# Edits to a minibinder against cytidine deaminase from Tissierellia

The binder covers a surface of Tissierellia cytidine deaminase formed mostly by loops, where hydrophobic side chains lie among serines and scattered charges. Two helices of the 67-residue minibinder meet this surface.

Target sequence: MKKLVVAAIDARKNSYAPISGFKVGAAILADTGEIFSGVNVEITSFSPTICAERNAIFSMFTTGERNYSAIAVCGSSPDTFPCGVCRQVIYETSPECEVLIVNSLSDIESYRIQDLLPHGFRLEE

Starting binder sequence: AIAVLEKMLKSERRQLKFIEGNMRKAKAEGKLNPANRAVFDWKISSLKAEIRQLERSIEALRRRAAA

Folding the sequences together gives this model.
């Protein structure tokens, strides 16, 4: 878990958020033990902006791997959670995923992805 | 579950204040053009929509707990 947390913290340094300034780094732990990192990238056109969490997950998919068990997220403000779109993507691709909310190496909170998607969202049929 | 949603709500309100502050700074510095305004508008609208959804979810869960 330390390597995963460090990867998210380090990834955030490479975030491309020149307009909002809100930088996010993320890292996922594949079941193979490999770590994939991602950063948010802001684009001025409508809709092409990508979040760090999806960037990391899609990087893993590009290698052909499909299974991951944990994601660490490190944002520009304390206790940055994945957004609603990213929570849905995480749930659909890893329904038992552990989500680490990283403030520092010594300030980490852990959640299950299901706990971030209450029934009021109607995300399953 | 309400406690987790309340933590998320607090976090998203903090993010909204962060983004709004940067927008005000950009405007004050003469750097707010149509392109970067669209990025701010998108982020702010998305955060506000998520905040409203969290507020509704918390309210619904509180009503069930009170019944």

All structures and changes in binding come from computation, not measurement. Each mutant is made from, and compared with, the best design so far, called the parent sequence.

(1) When N22R is modeled, the stability of the complex is essentially unaffected. Arginine keeps asparagine's hydrogen bond to the backbone of target S20 and also rests against that residue, while binder W42 loses contact with target F46. The edit is not kept.

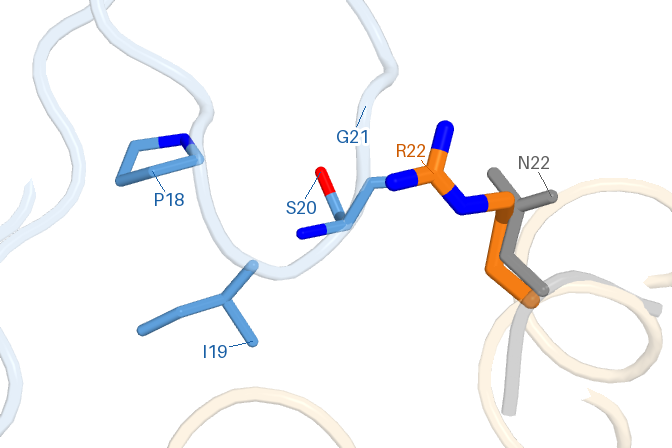
N22R beside target I19, S20 and G21, with the old side chain gray, the new one orange and target residues blue. Throughout, dashed lines are the polar contacts of just the one model drawn; a bond that most other predictions lack is treated as absent in the text.

(2) Following S11G, the target is predicted to be bound better than by the parent sequence. Serine hydrogen-bonds to the backbone of target D79 and touches target F81, whereas glycine only grazes target P78 and D79. Binder K7 gains a salt bridge with target D79, which may outweigh these losses and those of the binder R14 hydrogen bond to target P78 and the binder Q53 contact with target F121. S11G is carried forward.

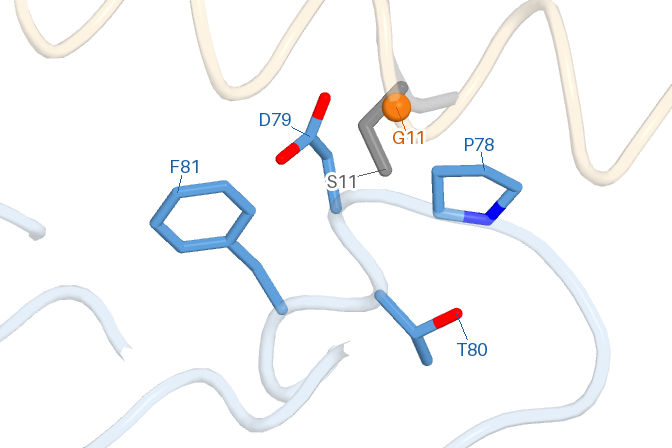
S11G beside target P78, D79 and F81.

(3) The V4T+Q15E mutant is predicted to perform on par with the parent sequence. Binder position 4 still meets target Y111, and position 15 target F22, probably because both replacements preserve side-chain shape. Neither is kept.

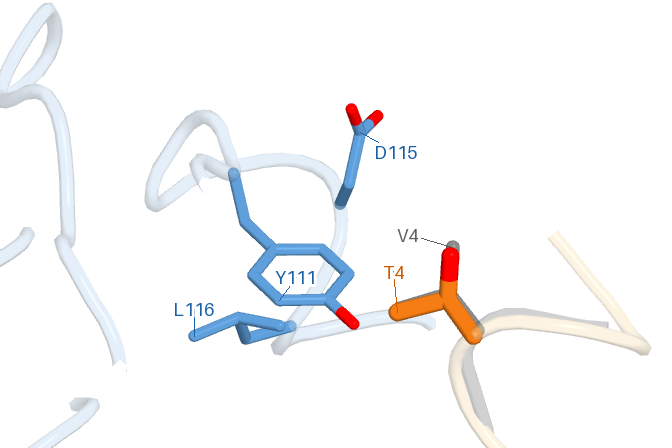
V4T near target Y111, D115 and L116.

(4) When N36E+V39F is modeled, the complex is stabilized. Glutamate, like asparagine, lies against target I19. Phenylalanine retains valine's contacts with target I19 and T44 and extends to target E42 and I43. Fuller coverage of this loop is a plausible cause, although the two edits are not tested separately. Both are carried forward.

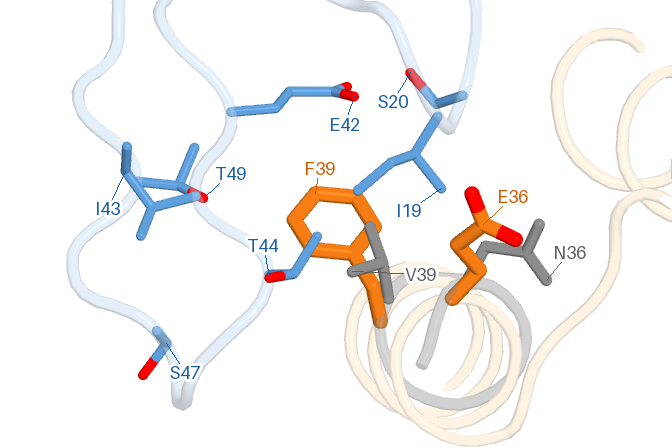
N36E+V39F among target I19, E42, I43 and T44.

(5) Following Q15N, predicted binding is weaker than with the parent sequence. Asparagine still touches target F22 and adds a hydrogen bond to target T80, so the contacts do not explain the loss. The shorter side chain may fit the aromatic ring less well. Binder Q15 stays.

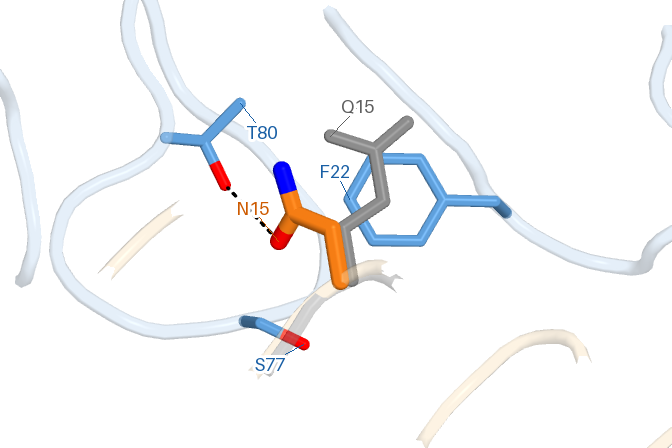
Q15N near target F22, S77 and T80.

(6) The L5F+A35G mutant is expected to match the parent sequence. Phenylalanine spreads from leucine's partner, target P118, onto target L116 and L117, while binder position 35 only brushes target T44 before and after. The wider contact brings no evident net benefit, and neither edit is kept.

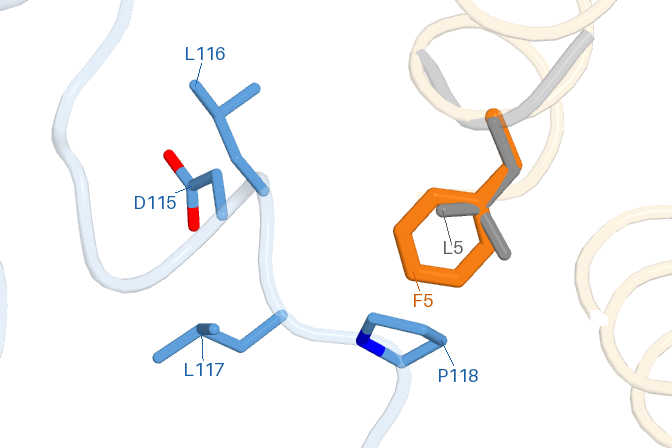
L5F beside target L116, L117 and P118.

(7) When Q15I+F39M is modeled, the complex is destabilized. Isoleucine remains against target F22. Methionine keeps target I19 and reaches target F46, but gives up target E42, I43 and T44. Either the uncovered loop or the branched side chain at binder position 15 could be responsible. Both edits are dropped.

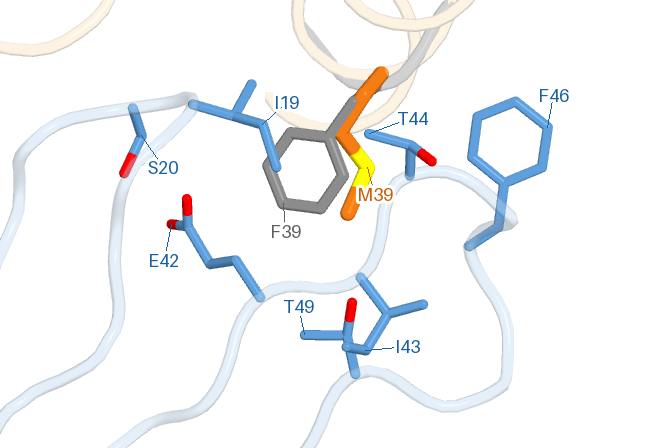
F39M among target I19, E42, I43, T44 and F46.

(8) Following W42R, the target is predicted to be bound more tightly. Tryptophan rests on target S47 in the parent sequence, whereas arginine lies along target F46 and hydrogen-bonds to the backbone of target S45. Binder K43 also gains contact with target F46, and binder S57 a hydrogen bond to target H119. A flexible chain with a polar tip may suit a loop offering both a ring and oxygen atoms. W42R is carried forward.

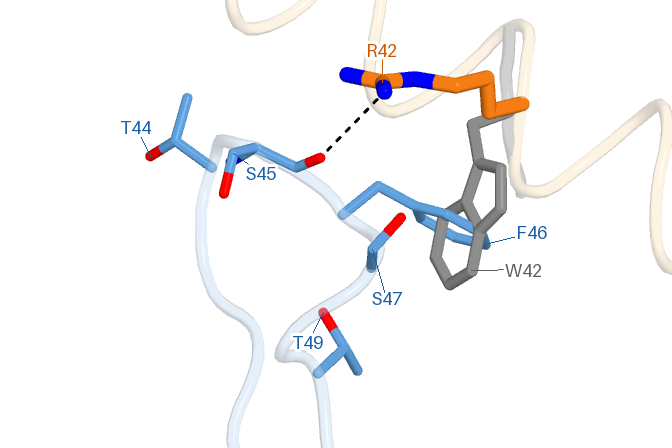
W42R beside target S45, F46 and S47.

(9) The V4T mutant is computed to perform about as well as the parent sequence. Threonine meets target Y111 as valine does, suggesting that a hydroxyl is tolerated here but adds nothing. Binder V4 stays.

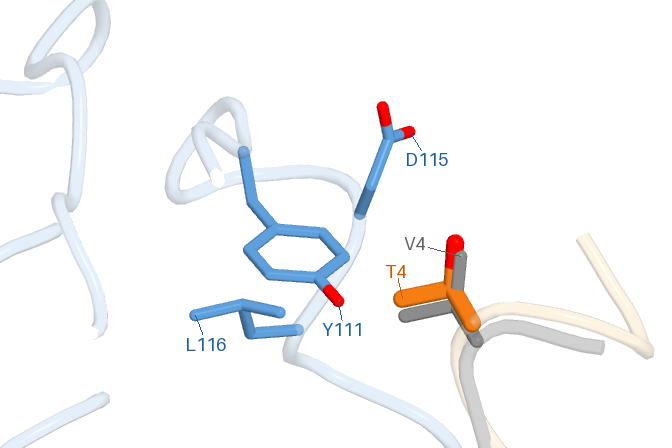
V4T with target Y111, D115 and L116.

(10) When Q15L+F40Y is modeled, the complex is strongly destabilized. Leucine still touches target F22. Tyrosine keeps phenylalanine's contacts with target I19 and S20 and adds a hydrogen bond to the backbone of target I19, while the binder's own I19 loses target S20. These small shifts do not explain so large a loss, and neither edit can be singled out. Both are dropped.

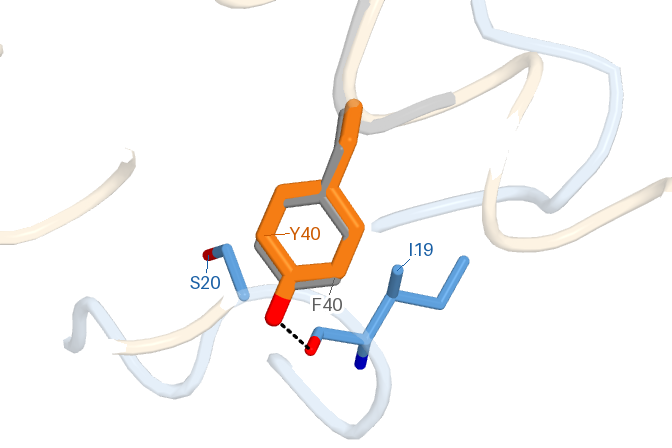
F40Y beside target I19 and S20.

(11) Following M23K, predicted binding is about that of the parent sequence. Neither side chain contacts the target consistently, and the loss of the hydrogen bond from binder S57 to target H119 appears to cost little. The edit is not kept.

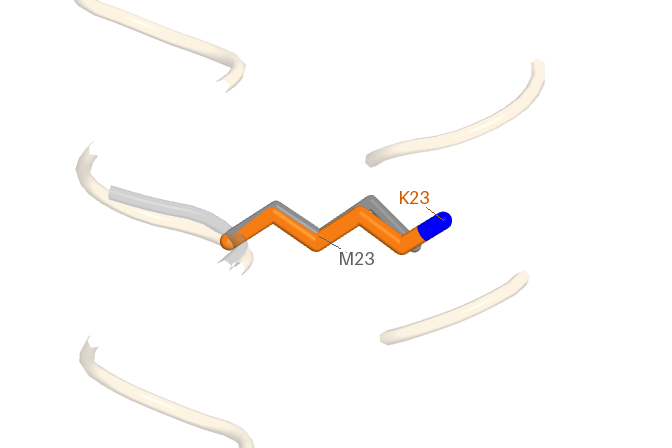
M23K, with no target residue near enough to be drawn.

(12) The F40Q mutant is predicted to perform worse than the parent sequence. Glutamine stays against target I19 and S20 and hydrogen-bonds to the backbone of the former. However, binder L5 loses target P118, and binder R42 and S57 lose their hydrogen bonds to the target. The new polar contact apparently cannot replace a hydrophobic ring, and the edit is dropped.

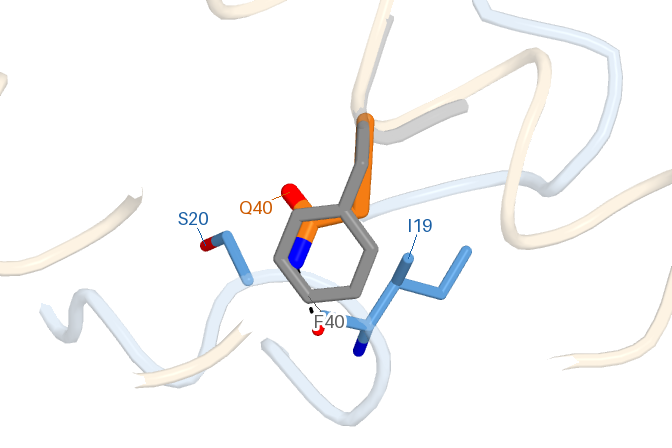
F40Q beside target I19 and S20.

(13) When F40K is modeled, the complex is greatly destabilized. Lysine also touches target I19 and bonds to its backbone, but leaves target S20. Binder I19 loses target F22, and the hydrogen bonds of binder R42 and S57 again disappear. Placing a charge against a hydrophobic residue may add to the cost of removing the ring. Binder F40 stays.

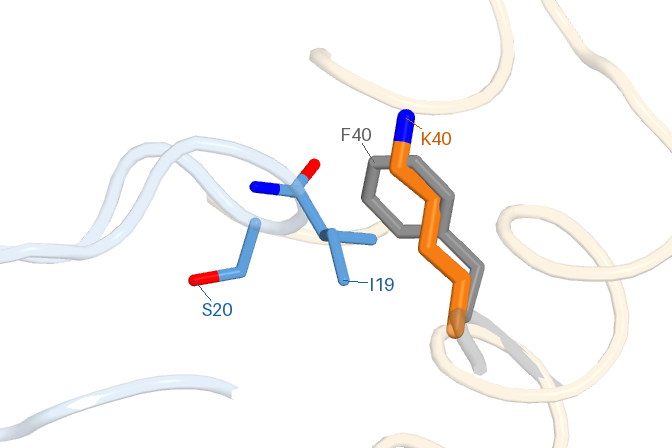
F40K beside target I19 and S20.

(14) Following V4I, the target is expected to be bound about as well as before. Isoleucine keeps target Y111 and reaches target D115, while binder R42 and S57 lose their hydrogen bonds to the target. The edit is not kept.

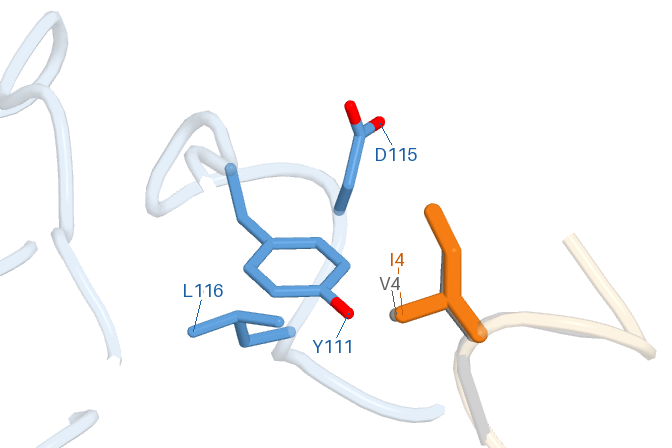
V4I near target Y111, D115 and L116.

(15) The A1G+R14Y mutant is predicted to outperform the parent sequence. Binder position 1 has no lasting target contact in either form. Tyrosine gives up arginine's salt bridge with target D79 but remains on target P78. Aromatic rings often stack well on proline, which could account for the gain, although R14Y is not tested alone. Both edits are carried forward.

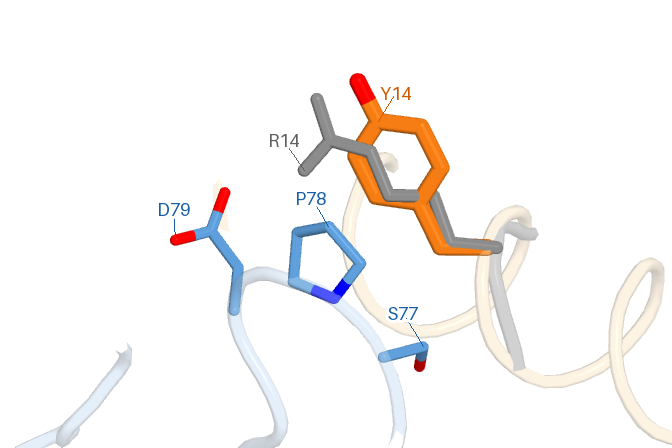
R14Y beside target S77, P78 and D79.

(16) When K43M+E55Q is modeled, the complex is about as stable as before. Methionine keeps lysine's contact with target F46 and adds target S20, and binder S57 comes to touch target P118. Binder position 55 has no consistent target partner either way. The added contacts yield no clear gain, and neither edit is kept.

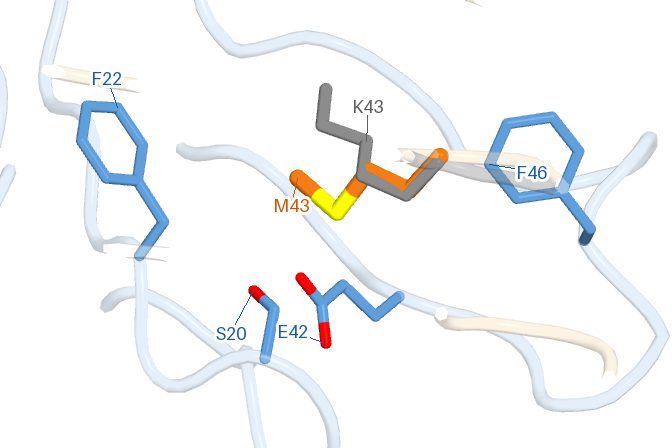
K43M among target S20, F22, E42 and F46.

(17) The E12P+R42Y mutant is predicted to perform far worse than the parent sequence. Beforehand, binder E12 only skims target R87, while binder R42 lies on target F46 and hydrogen-bonds to target S47. The mutant cannot be placed reliably on the target, so its contacts are unknown. Proline probably disrupts the first helix, but losing the arginine may also matter. Both edits are dropped.

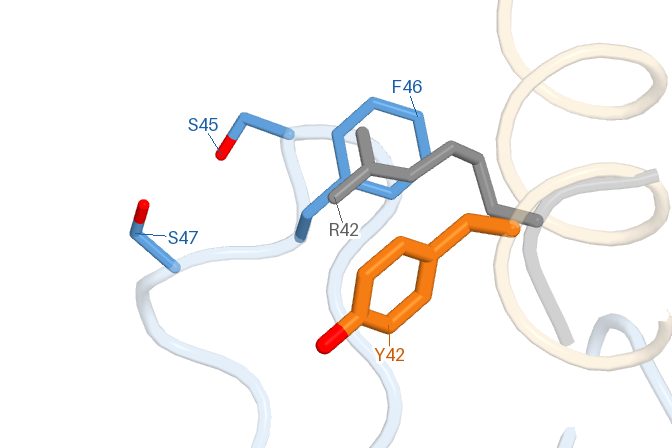
R42Y with target S45, F46 and S47.

The best design overall is mutant 15, which carries A1G+S11G+R14Y+N36E+V39F+W42R and is predicted to bind far better than the starting binder.

Final binder sequence: GIAVLEKMLKGERYQLKFIEGNMRKAKAEGKLNPAERAFFDRKISSLKAEIRQLERSIEALRRRAAA

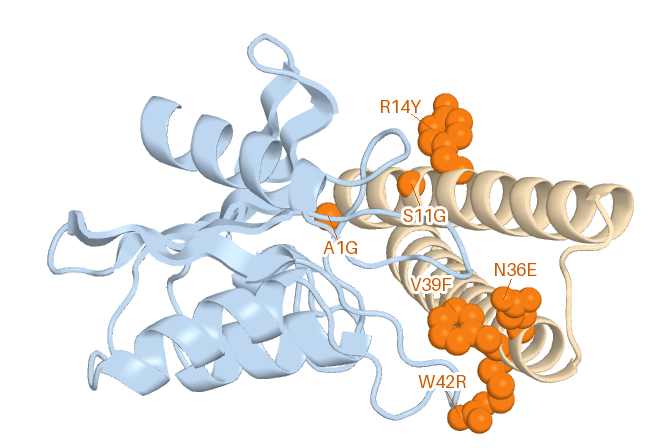
The final complex, with the target pale blue, the binder pale orange and side chains that differ from the start as orange spheres.

On the binder's second helix, the predictions favor phenylalanine at position 40, against target I19 and S20, and arginine over tryptophan at position 42, beside target F46. They also favor binder F39, introduced together with E36, covering target I19 and the target loop from E42 to F46. On the first helix, they favor glycine at position 11, tyrosine at position 14 on target P78 (tested only with A1G), and glutamine or the similarly shaped glutamate at position 15 against target F22.

Several unedited residues also carry the modeled interface. Binder K7 pairs with target D79 and E109, binder M8 and F18 cover target F81 and F22 respectively, and binder E50 bonds to the backbone of target G84. The edits tried at binder positions 4, 5, 22, 23, 35, 43 and 55 make little predicted difference.

The predictions disfavor glutamine or lysine at binder position 40 and asparagine at position 15. Paired edits also argue, less directly, against aliphatic residues at 15, methionine at 39, tyrosine at 40 or 42, and proline within the first helix. Several mutants gain a hydrogen bond yet lose predicted affinity, so side-chain fit to these loops appears to be the better guide.